# Designing a minibinder for a Bythopirellula helix-turn-helix protein

The target was a helix-turn-helix domain protein from Bythopirellula.

Target sequence: MDIYSEDRITLNQLAKECSRNPSTIWRWHLNGVRGVKLETYVEGGCRFTSRQAHRRFQQRCTDAANGTSPQPKTSIQRERDIQRAEAELAEMGL

Starting minibinder: SNPAGISDEQLLETFKDYSYEDVMLALKAGYLAYTGNKEATLEVLRRKAESGKISQDFLDNAMFFVALFENGVSKERLERVARRLQ

Computed backbone of the complex, before any changes:
């Protein structure tokens, strides 16, 4: 299926329809989820997706989740890194 | 070039419902994650969101800034765009 012939929608409009923060939809395009990226294209200097591309993204994410391995184990070094990050964030008021 | 394929107007649209102060704080948190230990910093932010110390929107915005940095959008451009929220 050619995404250019599908039902065009902007990423921000998709966010509204999904009741999601637009930042999340942009991350789906930029980095993806579990190795699955939202398909997009550029036209006239603007980035679009399609309703069909969103449905393909949902299906592929569902398939990836069903095949995904358990979460990585924590380690002593990871906990030290987390404690350091907590201190750094606290310095900026977080 | 057009890093990440996102315009300043699209960035503004994404952040229009948040205060300048909240956006700048999310940007700083994202920059800390990007320039330091990304996994650890994002995990701390996630734990804070789960406990209600920060909003889910704040976490989403911080993670978005990380993605923008990873895709070549400069900190300086994002700060300039954020100042337009004032």

All structures here were computed, and every change in binding reflects a model's prediction rather than a measurement.

## The target's C-terminal end

The first mutant paired E43Q and K48E in the binder's helix 3, and predicted affinity was essentially unchanged. At 43, a salt bridge to target R78 became a hydrogen bond. E48 lost the lysine's hydrogen bond to the backbone of target L94, but binder K53 picked one up, perhaps compensating. The starting design remained the running best.

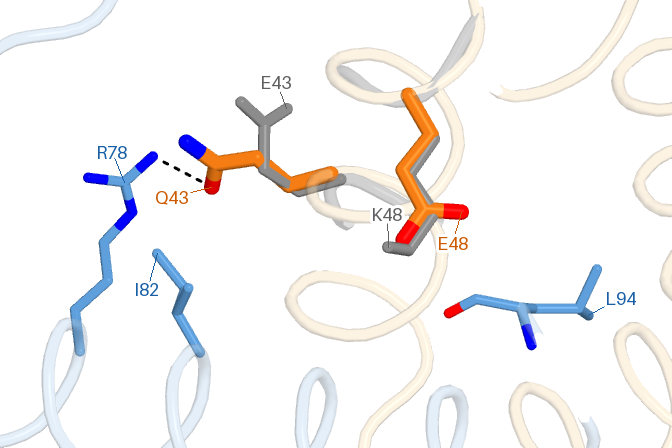
E43Q and K48E beside target R78, I82 and L94, with old side chains gray, new ones orange and target residues blue. Here and below, any dashes link polar atoms that lie close in one sampled model; the text follows the consensus of the predictions, so the two can differ.

Y18M with L25I also left predicted affinity about level, and neither swap was kept. Loop residue 18 gave up its hydrogen bond to target N21, while I25 in helix 2 touched target L94 but no longer M92. Those contacts seemed dispensable.

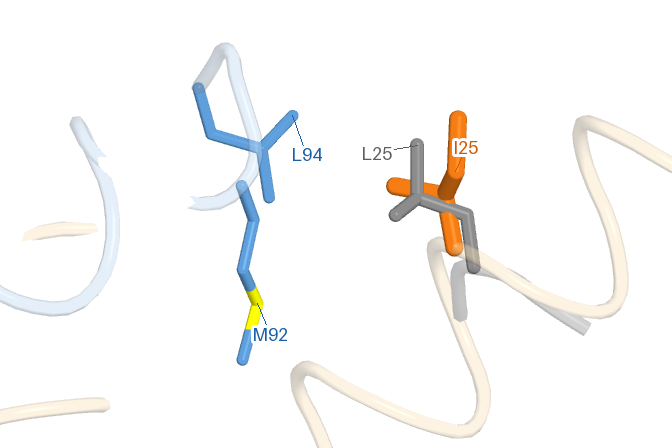
L25I with target M92 and L94.

## The surface around target W26

With F64M and A67L in helix 4, predicted affinity was far lower. Binder F64 had lain across target S23, W26, R27 and L30, with A67 against L30. The mutant could not be placed reliably, so losing the flat ring and crowding position 67 were only possible explanations.

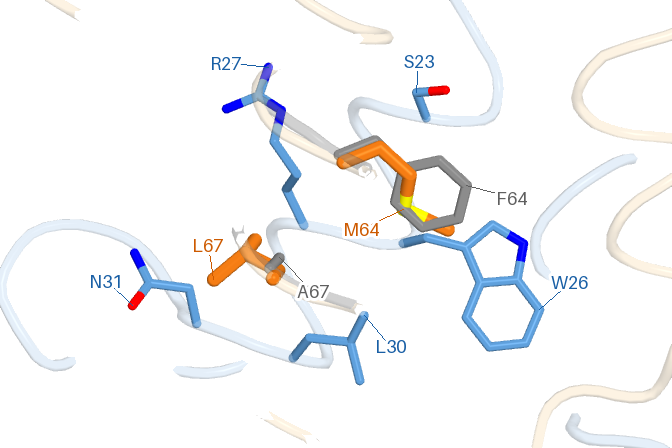
F64M and A67L with target S23, W26, R27, L30 and N31.

T14I and L32I gave a much higher predicted affinity and became the running best. In helix 1, I14 kept threonine's contacts with target P22 and S23 and also reached W26. In helix 2, I32 held target E88 and M92 but lost L89. Extra nonpolar surface against the tryptophan was the likelier source of the gain, though the swaps were not tested separately.

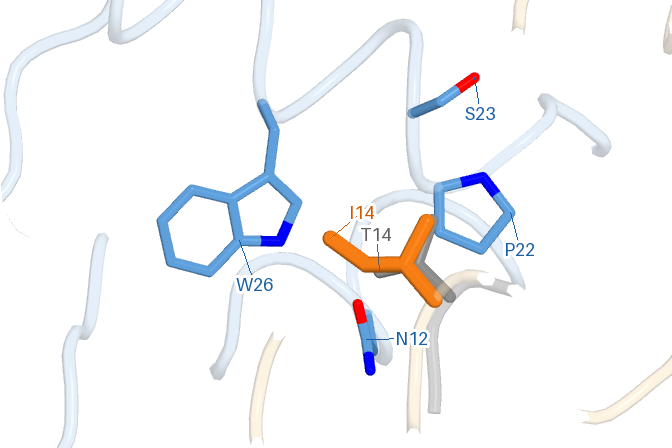
T14I with target N12, P22, S23 and W26.

Next came I14K and K28I, for which predicted affinity was far lower. Binder I14 had rested on target P22, S23 and W26, and K28 on M92. No dependable complex emerged, but a charge in that largely nonpolar pocket at 14 could have been costly.

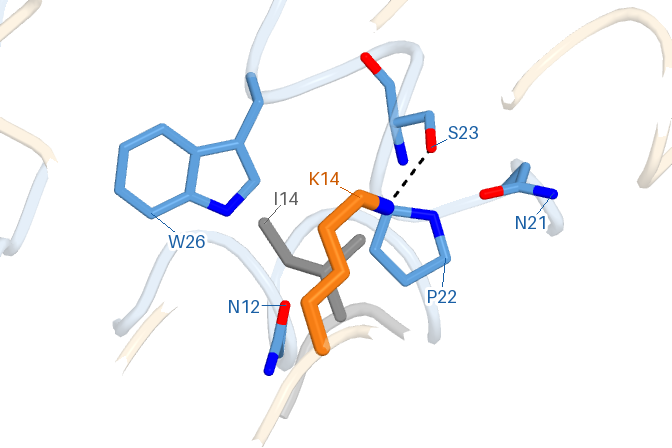
I14K with target N12, N21, P22, S23 and W26.

Combining I6M, E43V, F58I and A67E likewise sent predicted affinity far lower. The original residues had met target W26, R78 and I82, L94, and R27, respectively. Glutamate at 67 might have paired with R27, but the binding arrangement was too uncertain to reveal which swap hurt.

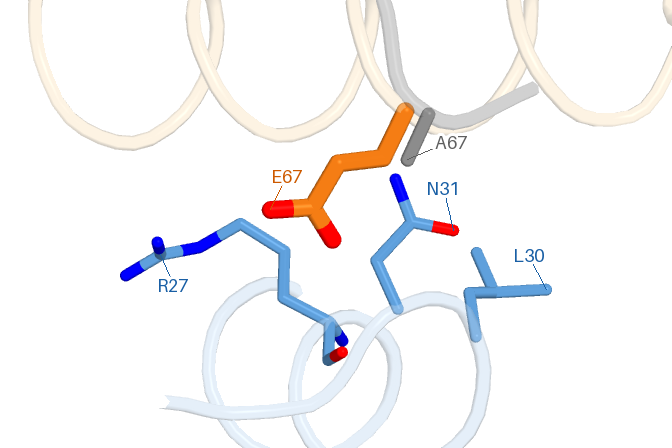
A67E with target R27, L30 and N31.

## Binder helices 2 and 4

Predicted affinity was higher with Y18S, I32L, G36K and M63Q, and all were carried forward. Restoring leucine at 32 recovered target L89, K36 formed a salt bridge with target E88, and Q63 added a hydrogen bond to target R27. S18 let go of target N21. Better packing and complementary polar groups probably shared the credit.

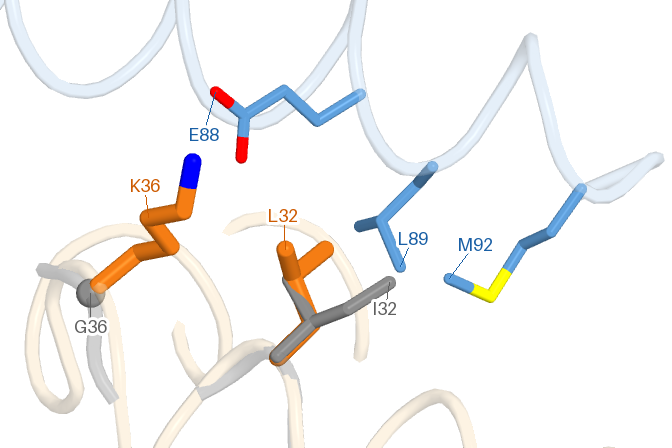
I32L and G36K with target E88, L89 and M92.

Q10I plus F64V produced a far lower predicted affinity. I10 in helix 1 still touched target W26, as glutamine had. V64, however, reached only target R27, where phenylalanine had covered S23, W26 and L30. Valine was probably too short to fill that space.

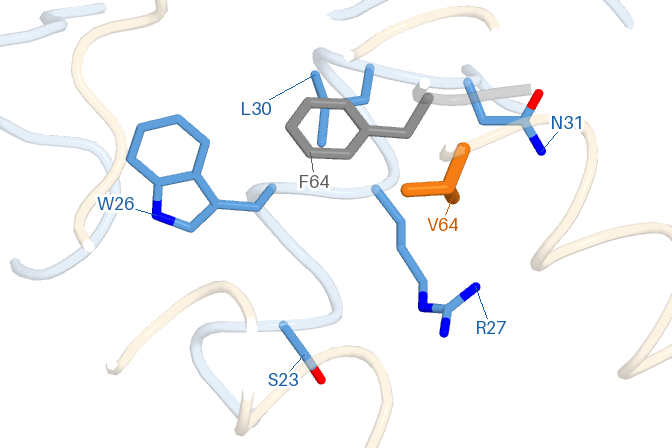
F64V with target S23, W26, R27, L30 and N31.

For E43S and A67P, too, predicted affinity was much lower. S43 lost the salt bridge to target R78. P67 kept target R27 and N31 and added L30, but binder F64 lost L30 and binder N71 lost its hydrogen bond to N31. Proline lacks a backbone NH and may have distorted helix 4.

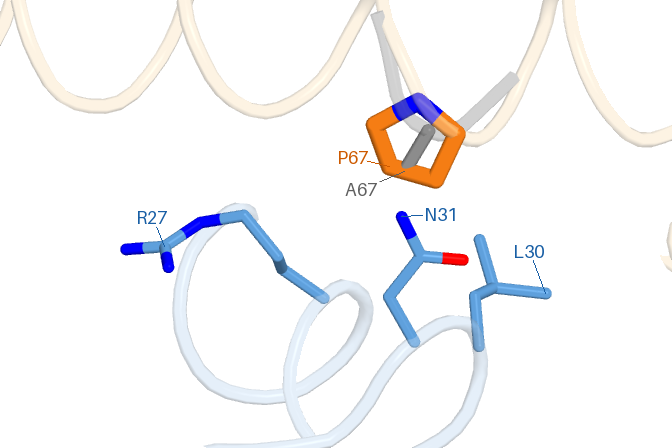
A67P with target R27, L30 and N31.

## Around target N12 and N31

E13S and F58V yielded a higher predicted affinity, making this mutant the running best. In helix 1, the short S13 hydrogen-bonded to target N12, which glutamate had only grazed. V58 in helix 4 gave up target L94, and binder K36 lost its salt bridge. The new hydrogen bond may have helped, but the contacts did not fully explain the gain.

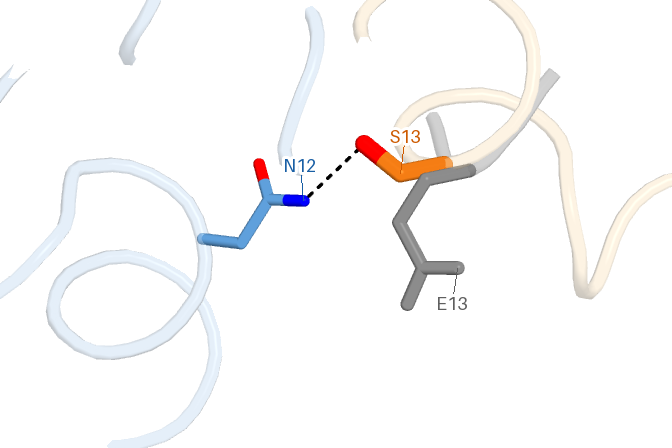
E13S with target N12.

N37H and A67W drove predicted affinity far lower despite new contacts. Loop residue H37 settled against target D81, and W67 touched target L30 and hydrogen-bonded to N31. Meanwhile binder F64 lost L30 and binder E70 lost its bond to N31, suggesting that the bulky tryptophan displaced its neighbors.

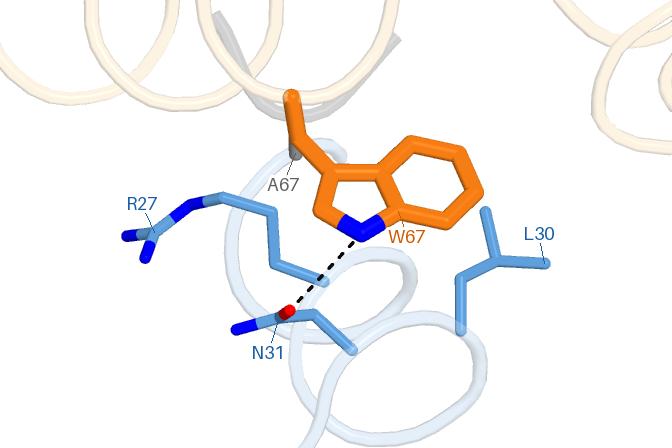
A67W with target R27, L30 and N31.

The mutant carrying A4L and N71G had a much lower predicted affinity. L4, in the N-terminal loop, made firmer contact with target L30, but G71 erased a hydrogen bond to target N31. Glycine's flexibility may also have loosened the end of helix 4.

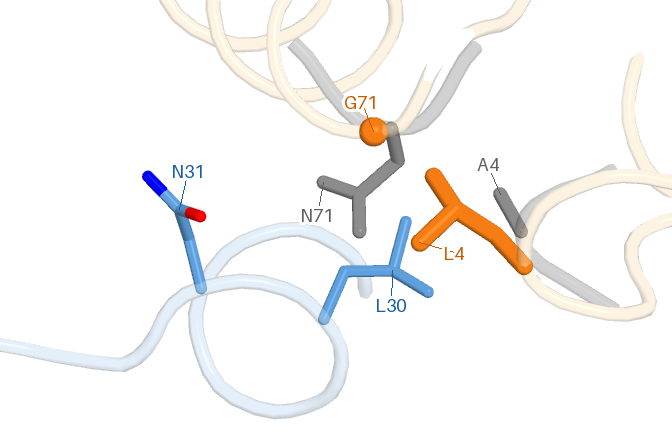
A4L and N71G with target L30 and N31.

## The N21 and E88 patches

Under N37P and N61Q, predicted affinity was lower. Binder N61 in helix 4 had hydrogen-bonded to target N21 and S23, whereas the longer glutamine only brushed them, hinting that reach mattered as well as polarity. P37 gained target D81, but nearby binder T41 lost target L89 and binder E43 lost its salt bridge.

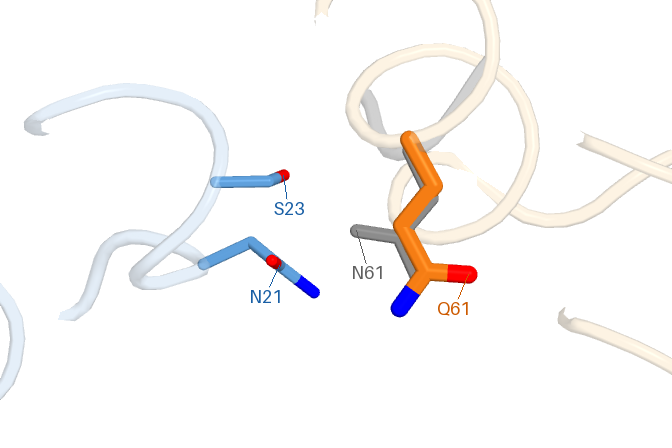
N61Q with target N21 and S23.

L25E with K36R made little difference to predicted affinity and was not retained. E25 touched target L94 just as leucine had. R36 formed a salt bridge with target E88, which the lysine was by then scarcely reaching, yet the pair brought no net benefit.

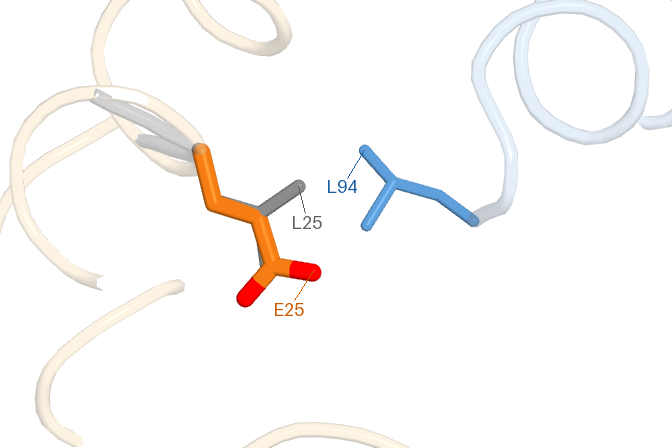
L25E with target L94.

## The face spanning target N21 to L30

I14N and R47F resulted in a far lower predicted affinity. F47 in helix 3 removed a like-charge approach to target R78 but made no lasting contact. The polar N14 kept only target P22, losing S23 and W26, which again suggested that this pocket preferred isoleucine's nonpolar bulk.

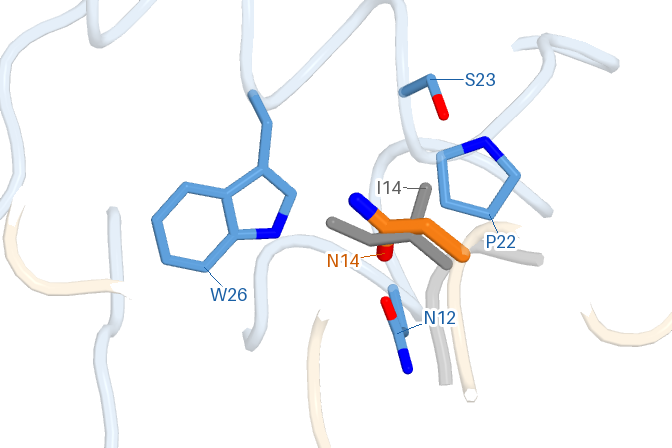
I14N with target N12, P22, S23 and W26.

Predicted affinity was also far lower for I14V, A29V, N61L and Q63K. The smaller V14 lost target P22, L61 could not hydrogen-bond to target N21 or S23, and K63 brought a positive charge close to target R27. Any of these might have outweighed the firmer contact between V29, in helix 2, and target L89.

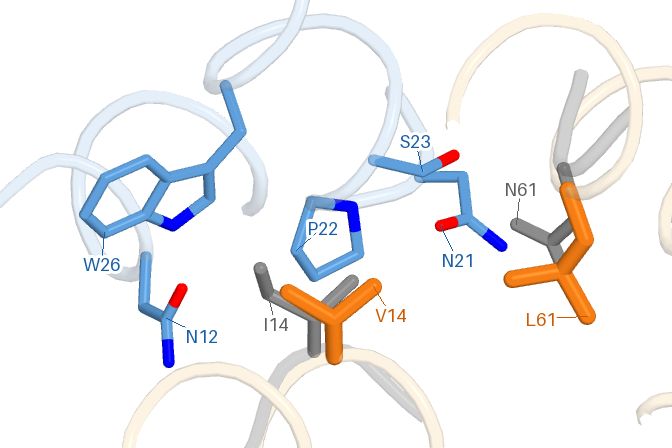
I14V and N61L with target N12, N21, P22, S23 and W26.

A29I, A40K, Q63M and F64M together left predicted affinity much lower. M63 and M64 retained their predecessors' target partners, so lost contacts there offered no explanation. I29 pressed against target L89 and M92, while K40 in helix 3 approached the like-charged target R78. Binder T41 lost L89 and binder V44 lost target I82, so repulsion or crowding may have shifted that helix.

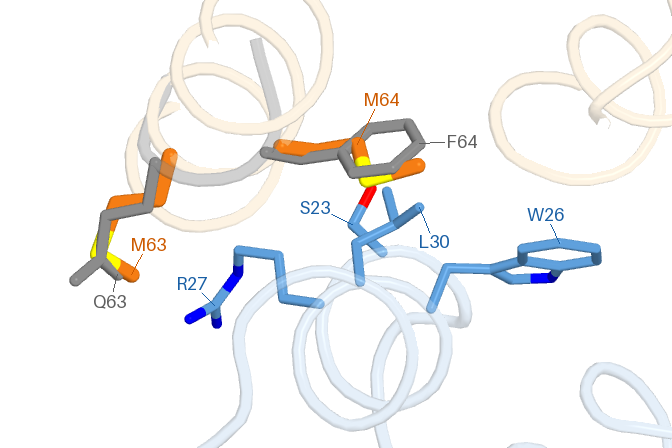
F64M and Q63M with target S23, W26, R27 and L30.

With D60L and N61L in helix 4, predicted affinity was far lower. L60 still touched target N21, but L61 lost the hydrogen bonds to N21 and S23, and binder D57 lost its own to N21. The leucines apparently left this polar patch without suitable partners.

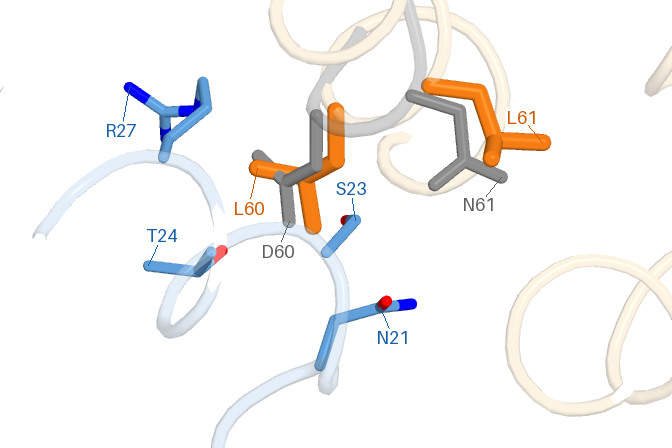
D60L and N61L with target N21, S23, T24 and R27.

## The whole interface

The best design overall was the one that added E13S and F58V, and it also carried T14I, Y18S, G36K and M63Q. Its predicted affinity was far higher than the starting design's, with a confidently modelled interface.

Final sequence: SNPAGISDEQLLSIFKDSSYEDVMLALKAGYLAYTKNKEATLEVLRRKAESGKISQDVLDNAQFFVALFENGVSKERLERVARRLQ

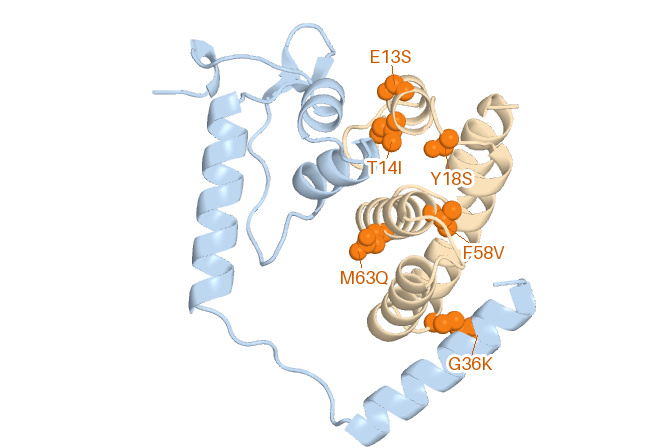
The final complex, with the target pale blue, the binder pale orange and side chains that differ from the start as orange spheres.

Because swaps always came in groups, the preferences at individual positions remained inferences. On the target's W26 face, the predictions favored isoleucine at binder position 14, phenylalanine at 64 and a small alanine at 67. Around that core they favored neutral hydrogen-bonding side chains: S13 for target N12, N61 for target N21 and S23, and N71 for target N31, with Q63 beside target R27.

Along the target's C-terminal helix, the favored design laid nonpolar L32, A40, V44 and L45 against a stripe including target I82, L89 and M92. Binder E43 paired with target R78, although a mutant with glutamine there fared about as well. Binder positions 18, 25, 36 and 48 appeared more tolerant.

The predictions argued against charged, polar or smaller replacements for I14, losing the ring at 64, bulk or proline at 67, a longer or nonpolar residue at 61, glycine at 71, and added positive charge near target R27 or R78.